# Nanobody variants against a DUF5615 domain-containing protein

The target is a DUF5615 domain-containing protein from Cyanophyceae.

Target sequence: MKLRFLIDEDCPLSLETLLKDKGHDVIHVKTSGHSGTKDPEIFIFAQKEQRIIISRDLGWSNIKNYPPNTHCGLIILRFPFEAISIEIRQALERFIDQVNLSEIIGATVIVDQNKFRIRKR

Starting nanobody, numbered sequentially along the chain: EVQLLESGGGEVQPGGSLRLSCAASGFTDSGPPMSWYRQAPGKQREWVSHILFSGLSNYAESVKGRFTISRDNAKNTLYLQMSSLRAEDTAVYYCARLDFETLLPKEVWGQGTLVTVKP

This is the structural model for those sequences.
């Protein structure tokens, strides 16, 4: 299954390479000419482009603002500020390798160092 | 003025089939995802299924294998093909999507269509 992703500005650039190497359609805010774009505009752009958002901003996890099954999907990488990019990349890789990809569609996913949680309602 | 209008509800026997439709109008774009929800009498509204413009879709466990969501992007119309209907599927069915007229997206709901499964 091939998915489409939009990687938010606060994420390591290596996440783009990771997901492209797994066969997905991926853009990163920094490399696609959208640097500095605010969250509401990023959200709208992602829905029009059918892209699942990947971000480190926990604001995306507020289901009152971003109800599950109203958008294309949200993956929140919950790591402390000081986490290094390899830790984040490895956690995302484990999640992508373990999950049934169809479960991400419309879902709110939280990924941390050792586990993930998927909310669909 | 944006609008979602459901149709196709009615009475059926257990094991029967129905096809629901949801016509979308007045939206500035047709690309965003769409969903079906349902609400049985005295119960909370529950999500049924969700579909992207591409056709990629997801289902609630209770309907997986019995219901099929689809969309006709040219007609701006969402469908729900329901099969193997059971009494527990009796509910008012709603379609929903986001409206992006502002930077604060709002859920838009139809008025609903009633499905009754009776012996």
């Amino acid at each position: 299954m091939k998915l489409r992703f939009l990687i938010d500005e606060d994420c390591p650039l290596s996440l783009e390479t990771l997901l492209k190497d797994k066969g997905h359609d991926v853009i990163h805010v920094k490399t696609s000419g959208h640097s500095g774009t605010k969250d509401p505009e990023i959200f709208i752009f992602a829905q029009k482009e059918q892209r699942i958002i990947i971000s480190r901003d926990l604001g995306w996890s507020n289901i009152k603002n971003y109800p599950p099954n109203t958008h294309c999907g949200l993956i929140i990488l919950r790591f402390p500020f000081e986490a290094i990019s390899i830790e984040i990349r490895q956690a995302l890789e484990r999640f992508i390798d373990q999950v049934n990809l169809s479960e991400i569609i419309g879902a709110t996913v939280i990924v941390d160092q050792n586990k993930f949680r998927i909310r669909k309602r | 003025e944006v609008q979602l209008l459901e149709s196709g509800g009615g009475e059926v026997q257990p094991g029967g089939s129905l096809r629901l439709s949801c016509a979308a109008s007045g939206f500035t774009d047709s690309g965003p995802p769409m969903s079906w929800y349902r609400q049985a009498p005295g119960k909370q509204r529950e999500w049924v299924s969700h579909i992207l413009f591409s056709g990629l879709s997801n289902y609630a466990e209770s309907v997986k294998g019995r219901f099929t969501i689809s969309r006709d992007n040219a007609k701006n119309t969402l469908y729900l093909q329901m099969s193997s209907l059971r009494a527990e599927d009796t509910a008012v069915y709603y379609c929903a999507r986001l409206d992006f007229e502002t930077l604060l997206p709002k859920e838009v709901w139809g008025q609903g269509t009633l499905v009754t499964v009776k012996p």

All structures and binding changes described here are computed predictions, not laboratory measurements.

## Step 1: F100W + L103Y

The starting nanobody is the first reference, and two of its CDR3 residues are enlarged. F100 rests against F43, I44 and Q47 on a target helix, while L103 grazes target P40, E41 and I44. The pair is predicted to impair binding severely. No reliable binding pose emerges, perhaps because the helix leaves little room for extra bulk.

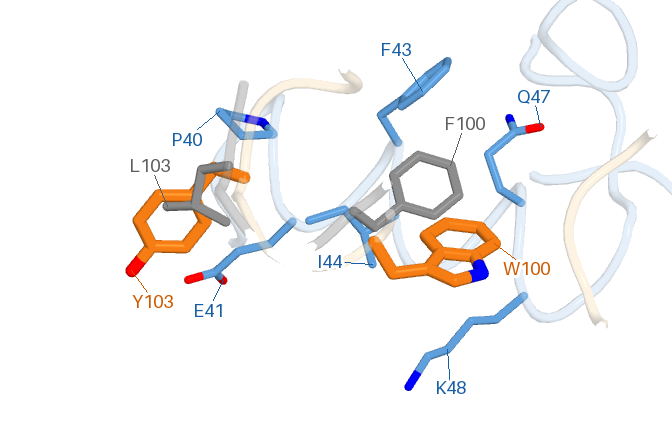
F100W + L103Y beside target P40, E41, F43, I44, Q47 and K48, with old side chains gray, new ones orange and target residues blue. Here and below, any dashes link polar atoms that lie close in one sampled model; the description keeps to bonds found in a majority of the models.

## Step 2: N58L + F100L

Leucine replaces both N58 in CDR2, which hydrogen-bonds to the backbone of target I105, and F100, which lies against the target helix. A large reduction in affinity is expected, and the complex cannot be modelled with confidence. Leucine offers neither a hydrogen-bonding amide nor a flat ring, and either loss could be responsible.

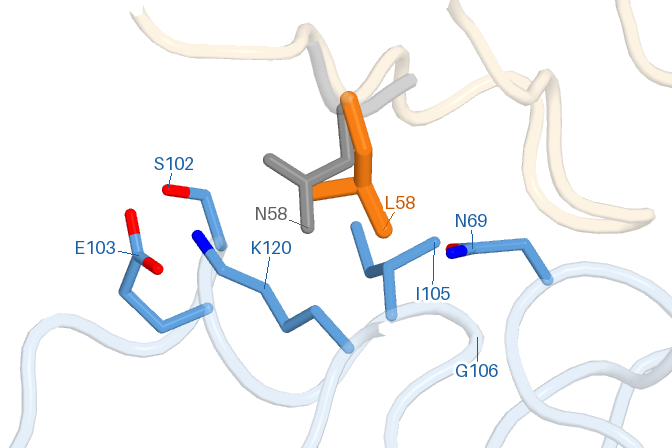
N58L laid onto the reference pose, near target N69, S102, E103, I105 and K120.

## Step 3: N58H + F100W

The same positions, facing the target's I105 backbone and helix, now take histidine and tryptophan. These swaps are predicted to impair binding greatly, leaving no credible pose. Since they preserve polarity at one site and aromaticity at the other, exact shape may matter at one or both.

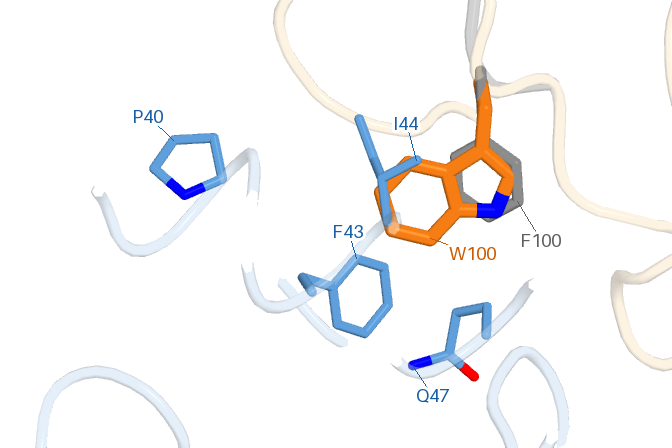
F100W laid onto the reference pose, against target P40, F43, I44 and Q47.

## Step 4: D29F + T102D

D29 in CDR1, which forms a salt bridge with target K48, becomes phenylalanine. T102 in CDR3, in light contact with target I44, becomes aspartate. Together they are expected to reduce affinity sharply. The nanobody has no dependable placement, but removing a charge pair and putting a carboxylate beside a hydrophobic residue are both plausible costs.

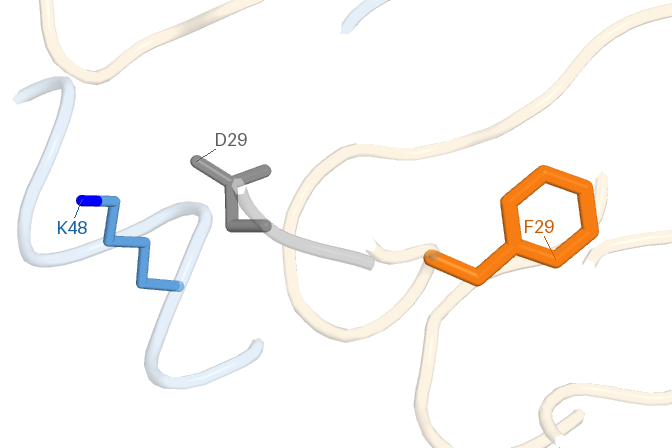
D29F laid onto the reference pose, next to target K48.

## Step 5: L103G + P105H

In CDR3, L103 gives up the side chain that brushes target P40, E41 and I44, and histidine replaces P105, which sits against target F43. Binding is predicted to be much impaired, and no pose is convincing. Adding glycine and removing proline both free the backbone, so the loop may lose the shape that fits the helix.

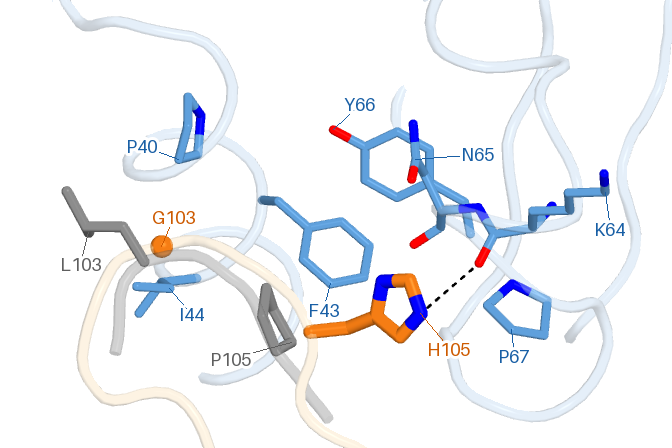
L103G + P105H with nearby target residues, including P40, F43, I44 and P67.

## Step 6: S30D + L56I

S30 in CDR1, which has no stable target contact, becomes aspartate. L56 in CDR2, which leans on target I105, becomes isoleucine. The combination is expected to enhance affinity greatly, and it becomes the reference.

I56 now lies against target M1 and S102, while D30 just reaches target Q50. Binder P33 gains contact with target T70, and binder N58 gains a hydrogen bond to target S102. In exchange, D29 loses its salt bridge to target K48, P33 its contact with target C72, and H50 its bond to the target N69 backbone. The β-branched isoleucine may seat CDR2 better, although the two swaps cannot be credited separately.

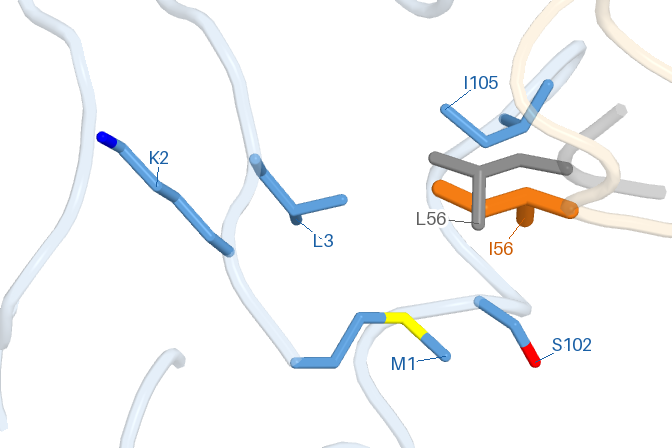
L56I among target M1, K2, L3, S102 and I105.

## Step 7: S57L + N58M

Two polar CDR2 residues become hydrophobic. S57 skims target S102, and N58 hydrogen-bonds to both the backbone and side chain of that serine. The swaps are predicted to impair binding heavily, and the pose becomes uncertain. Methionine cannot reproduce the amide's bonds, a likely cause, though L57 may also contribute.

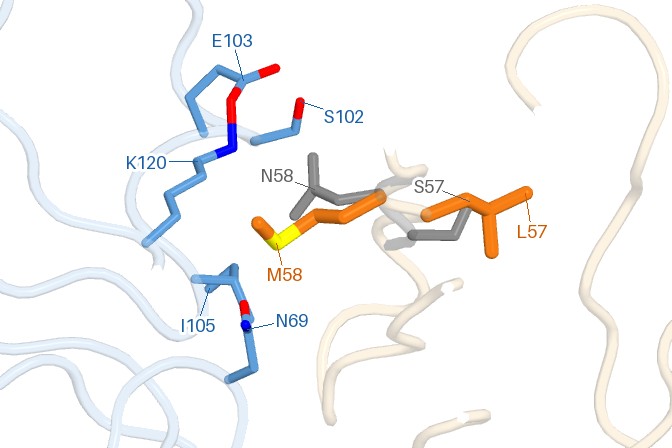
S57L + N58M laid onto the reference pose, near target N69, S102, E103, I105 and K120.

## Step 8: H50S

H50 in CDR2, whose ring contacts target I105 in the reference, shrinks to serine. This single swap is predicted to improve binding and is carried forward.

S50 itself makes only slight contact with target N69. Around it, binder P33 regains target C72, framework W47 meets target K120, and the backbone of binder S54 hydrogen-bonds to target Q50, although N58 loses its bond to the target S102 side chain. Removing the ring probably lets neighbouring residues settle against the target.

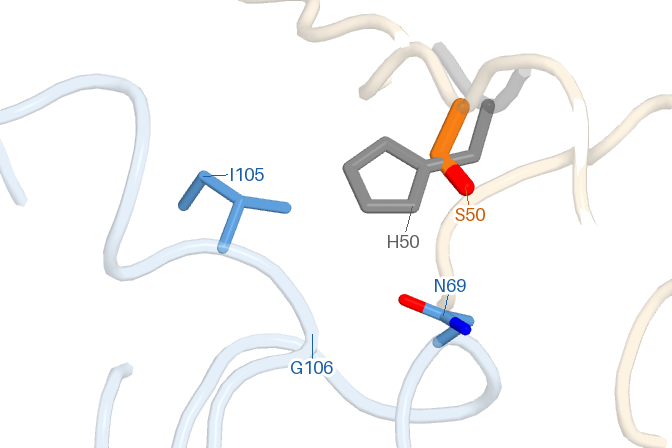
H50S opposite target N69, I105 and G106.

## Step 9: G31T + N58M

Threonine replaces G31 in CDR1, which lightly touches target Q47, K48, Q50 and C72. Methionine replaces N58, now bonded to the backbone of target S102 and I105. Expected affinity is far below that of the reference, with no trustworthy pose. Lost hydrogen bonds are again a candidate, as is crowding at position 31.

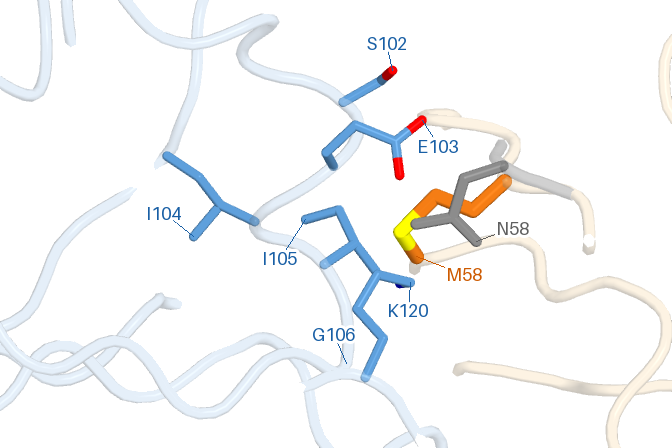
N58M laid onto the reference pose, beside target S102 to G106 and K120.

## Step 10: T102G + E107I

In CDR3, glycine replaces T102, at the edge of target I44, and isoleucine replaces E107, which rests on target T70. The pair is expected to enhance affinity, and both swaps join the reference.

I107 covers target P67 as well as T70, G102 stays in faint contact with target I44, and binder F100 picks up packing against target F43. A hydrophobic side chain plausibly suits the proline ring and threonine methyl better than a carboxylate does, though the glycine could also help the loop adjust.

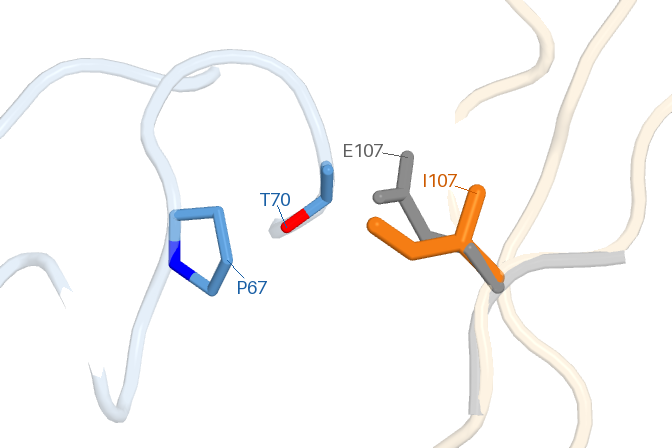
E107I against target P67 and T70.

## Step 11: L52V + L98K

L52 in CDR2, which contacts target I105, is shortened to valine. L98 in CDR3, which lies against target F43 and T70, becomes lysine. Severely impaired binding is predicted, and no reliable complex results. Burying a charge at a largely nonpolar contact is probably costly, and valine may also fall short of its partner.

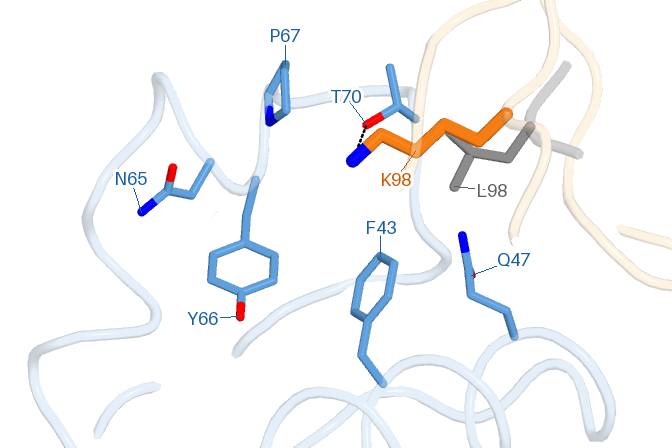
L98K among target F43, Q47, N65, Y66, P67 and T70.

## Step 12: G31Y

Binder G31, which only grazes target Q47, K48, Q50 and C72, takes a tyrosine side chain. On its own, this swap is expected to reduce affinity greatly. The nanobody cannot be placed confidently, suggesting that CDR1 needs glycine's small size or backbone freedom here.

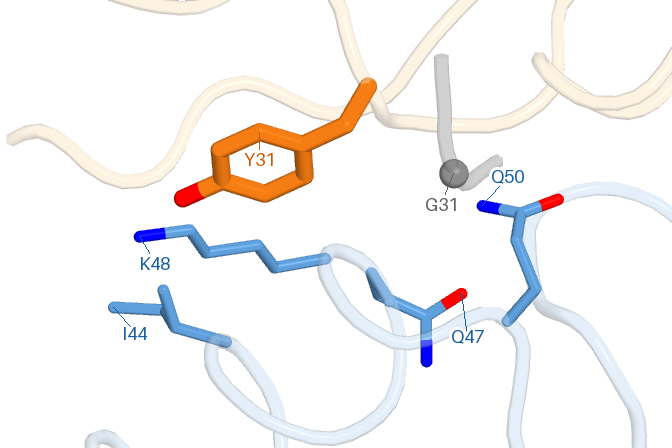
G31Y beside target I44, Q47, K48 and Q50.

## Step 13: P33W + S35D

Both swaps lie in CDR1, where P33 nestles against target T70, H71 and C72 and S35 hydrogen-bonds to the backbone of target N69. They are predicted to impair binding drastically, leaving the pose unresolved. Tryptophan may be too large for this close approach to the target loop, and aspartate cannot donate a hydrogen bond as serine can.

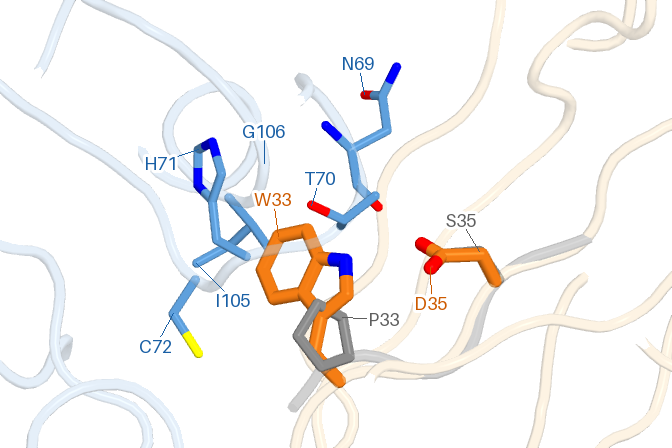
P33W + S35D laid onto the reference pose, near target N69 to C72, I105 and G106.

## Step 14: D29G + G31Y

Tyrosine again replaces binder G31, near target Q47, K48, Q50 and C72, while glycine replaces binder D29, which rests against target K48. The result is a large expected reduction in affinity.

In a shifted pose, Y31 lies on target Q47 and K48 and bonds through its backbone to target Q50, while G29 has no lasting contact. Binder S50 gains a bond to the target N69 backbone, but P33, W47 and I56 lose target C72, K120 and M1, respectively. Accommodating the ring seems to cost more across the interface than it returns locally.

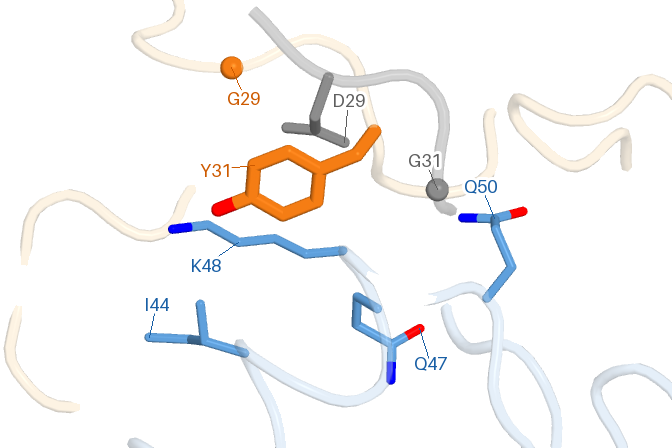
D29G + G31Y with target I44, Q47, K48 and Q50.

## Step 15: L52M

L52, a CDR2 partner of target I105, becomes methionine. Predicted binding is essentially unchanged, so the reference keeps leucine. M52 retains that contact and also reaches target Q50 and C72. The contacts do not explain why this wider reach brings no benefit.

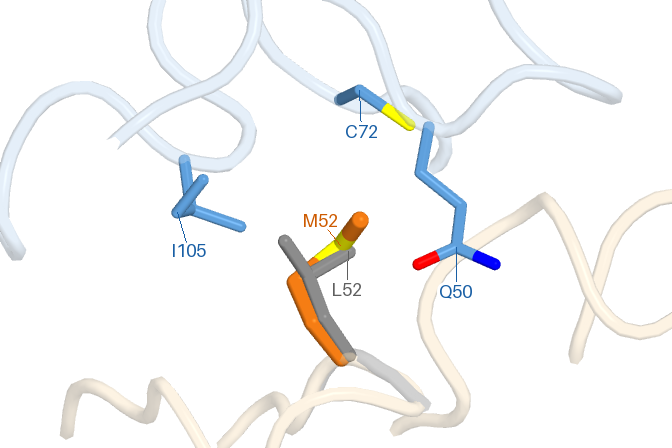
L52M among target Q50, C72 and I105.

## Step 16: P33G

Glycine replaces binder P33, removing the ring that fits against target T70, H71 and C72. This swap is predicted to impair binding severely, and no dependable pose remains. Proline likely supplies both a compact packing surface and a rigid backbone, a combination that neither glycine nor the earlier tryptophan offers.

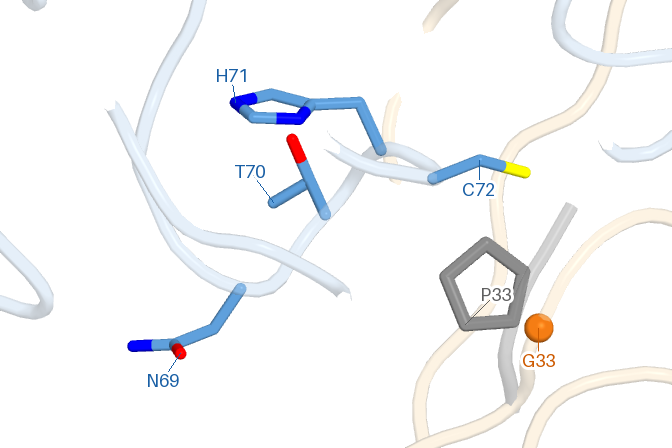
P33G laid onto the reference pose, beside target N69, T70, H71 and C72.

## Step 17: S35L + S54L

Two serines become leucine: S35 in CDR1, bonded to the target N69 backbone, and S54 in CDR2, in marginal contact with target Q50. The swaps are expected to reduce affinity steeply.

The pose shifts, with L35 against target T70 and L54 against target Q50. Binder S50 bonds to the target N69 backbone and binder F53 meets target Q47 and K48, but D29 leaves target K48, and P33 leaves target T70 and H71. The added bulk and the lost S35 hydrogen bond may together unseat CDR1.

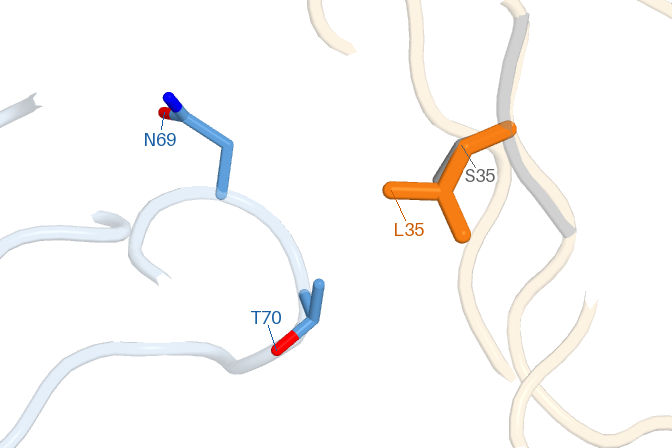
S35L near target N69 and T70, with the reference binder laid onto the new pose.

## The best design and what the target favors

The best variant in the series is the reference from step 10, carrying S30D + H50S + L56I + T102G + E107I. Its interface is confidently modelled, and it is predicted to bind far better than the starting nanobody.

Final sequence: EVQLLESGGGEVQPGGSLRLSCAASGFTDDGPPMSWYRQAPGKQREWVSSILFSGISNYAESVKGRFTISRDNAKNTLYLQMSSLRAEDTAVYYCARLDFEGLLPKIVWGQGTLVTVKP

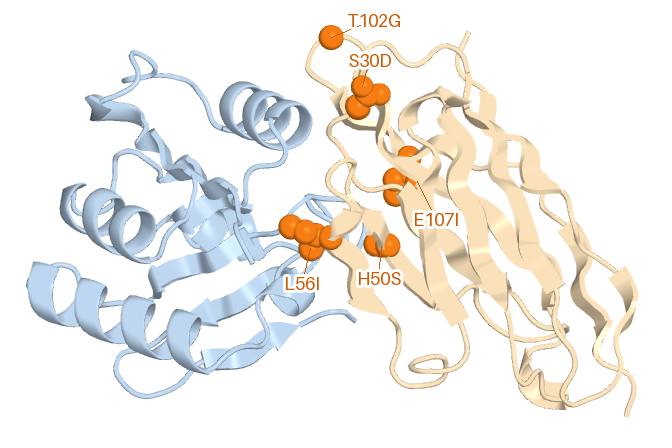
The final complex, with the target pale blue, the binder pale orange and side chains that differ from the start as orange spheres.

The predictions favor a hydrophobic CDR3 over the target helix from P40 to K48. Binder L98, F100 and P105 gather around target F43, L103 covers target P40, E41 and I44, and I107 extends the patch to target P67 and T70.

Near the target loop from N69 to C72, they favor small binder residues: glycine at 31, proline at 33 and serine at 50, each supported by a single swap. Serine at 35 adds a hydrogen bond to that loop's backbone.

Toward target M1, S102 and I105, the favored binder has leucine or methionine at 52, isoleucine at 56 and an asparagine at 58 that bonds to the target backbone. Every replacement of N58 fares poorly, though always alongside another swap. The framework also takes part, with binder W47 against target N69 and K120, and binder K64 in a salt bridge with target E103.

The predictions disfavor tyrosine at binder position 31 and loss of the proline at 33. Paired swaps further caution against bulk or charge at 35, charge at 98, and replacing F100 or P105. Additional contacts alone are a poor guide, especially when they displace the nanobody from those it already makes.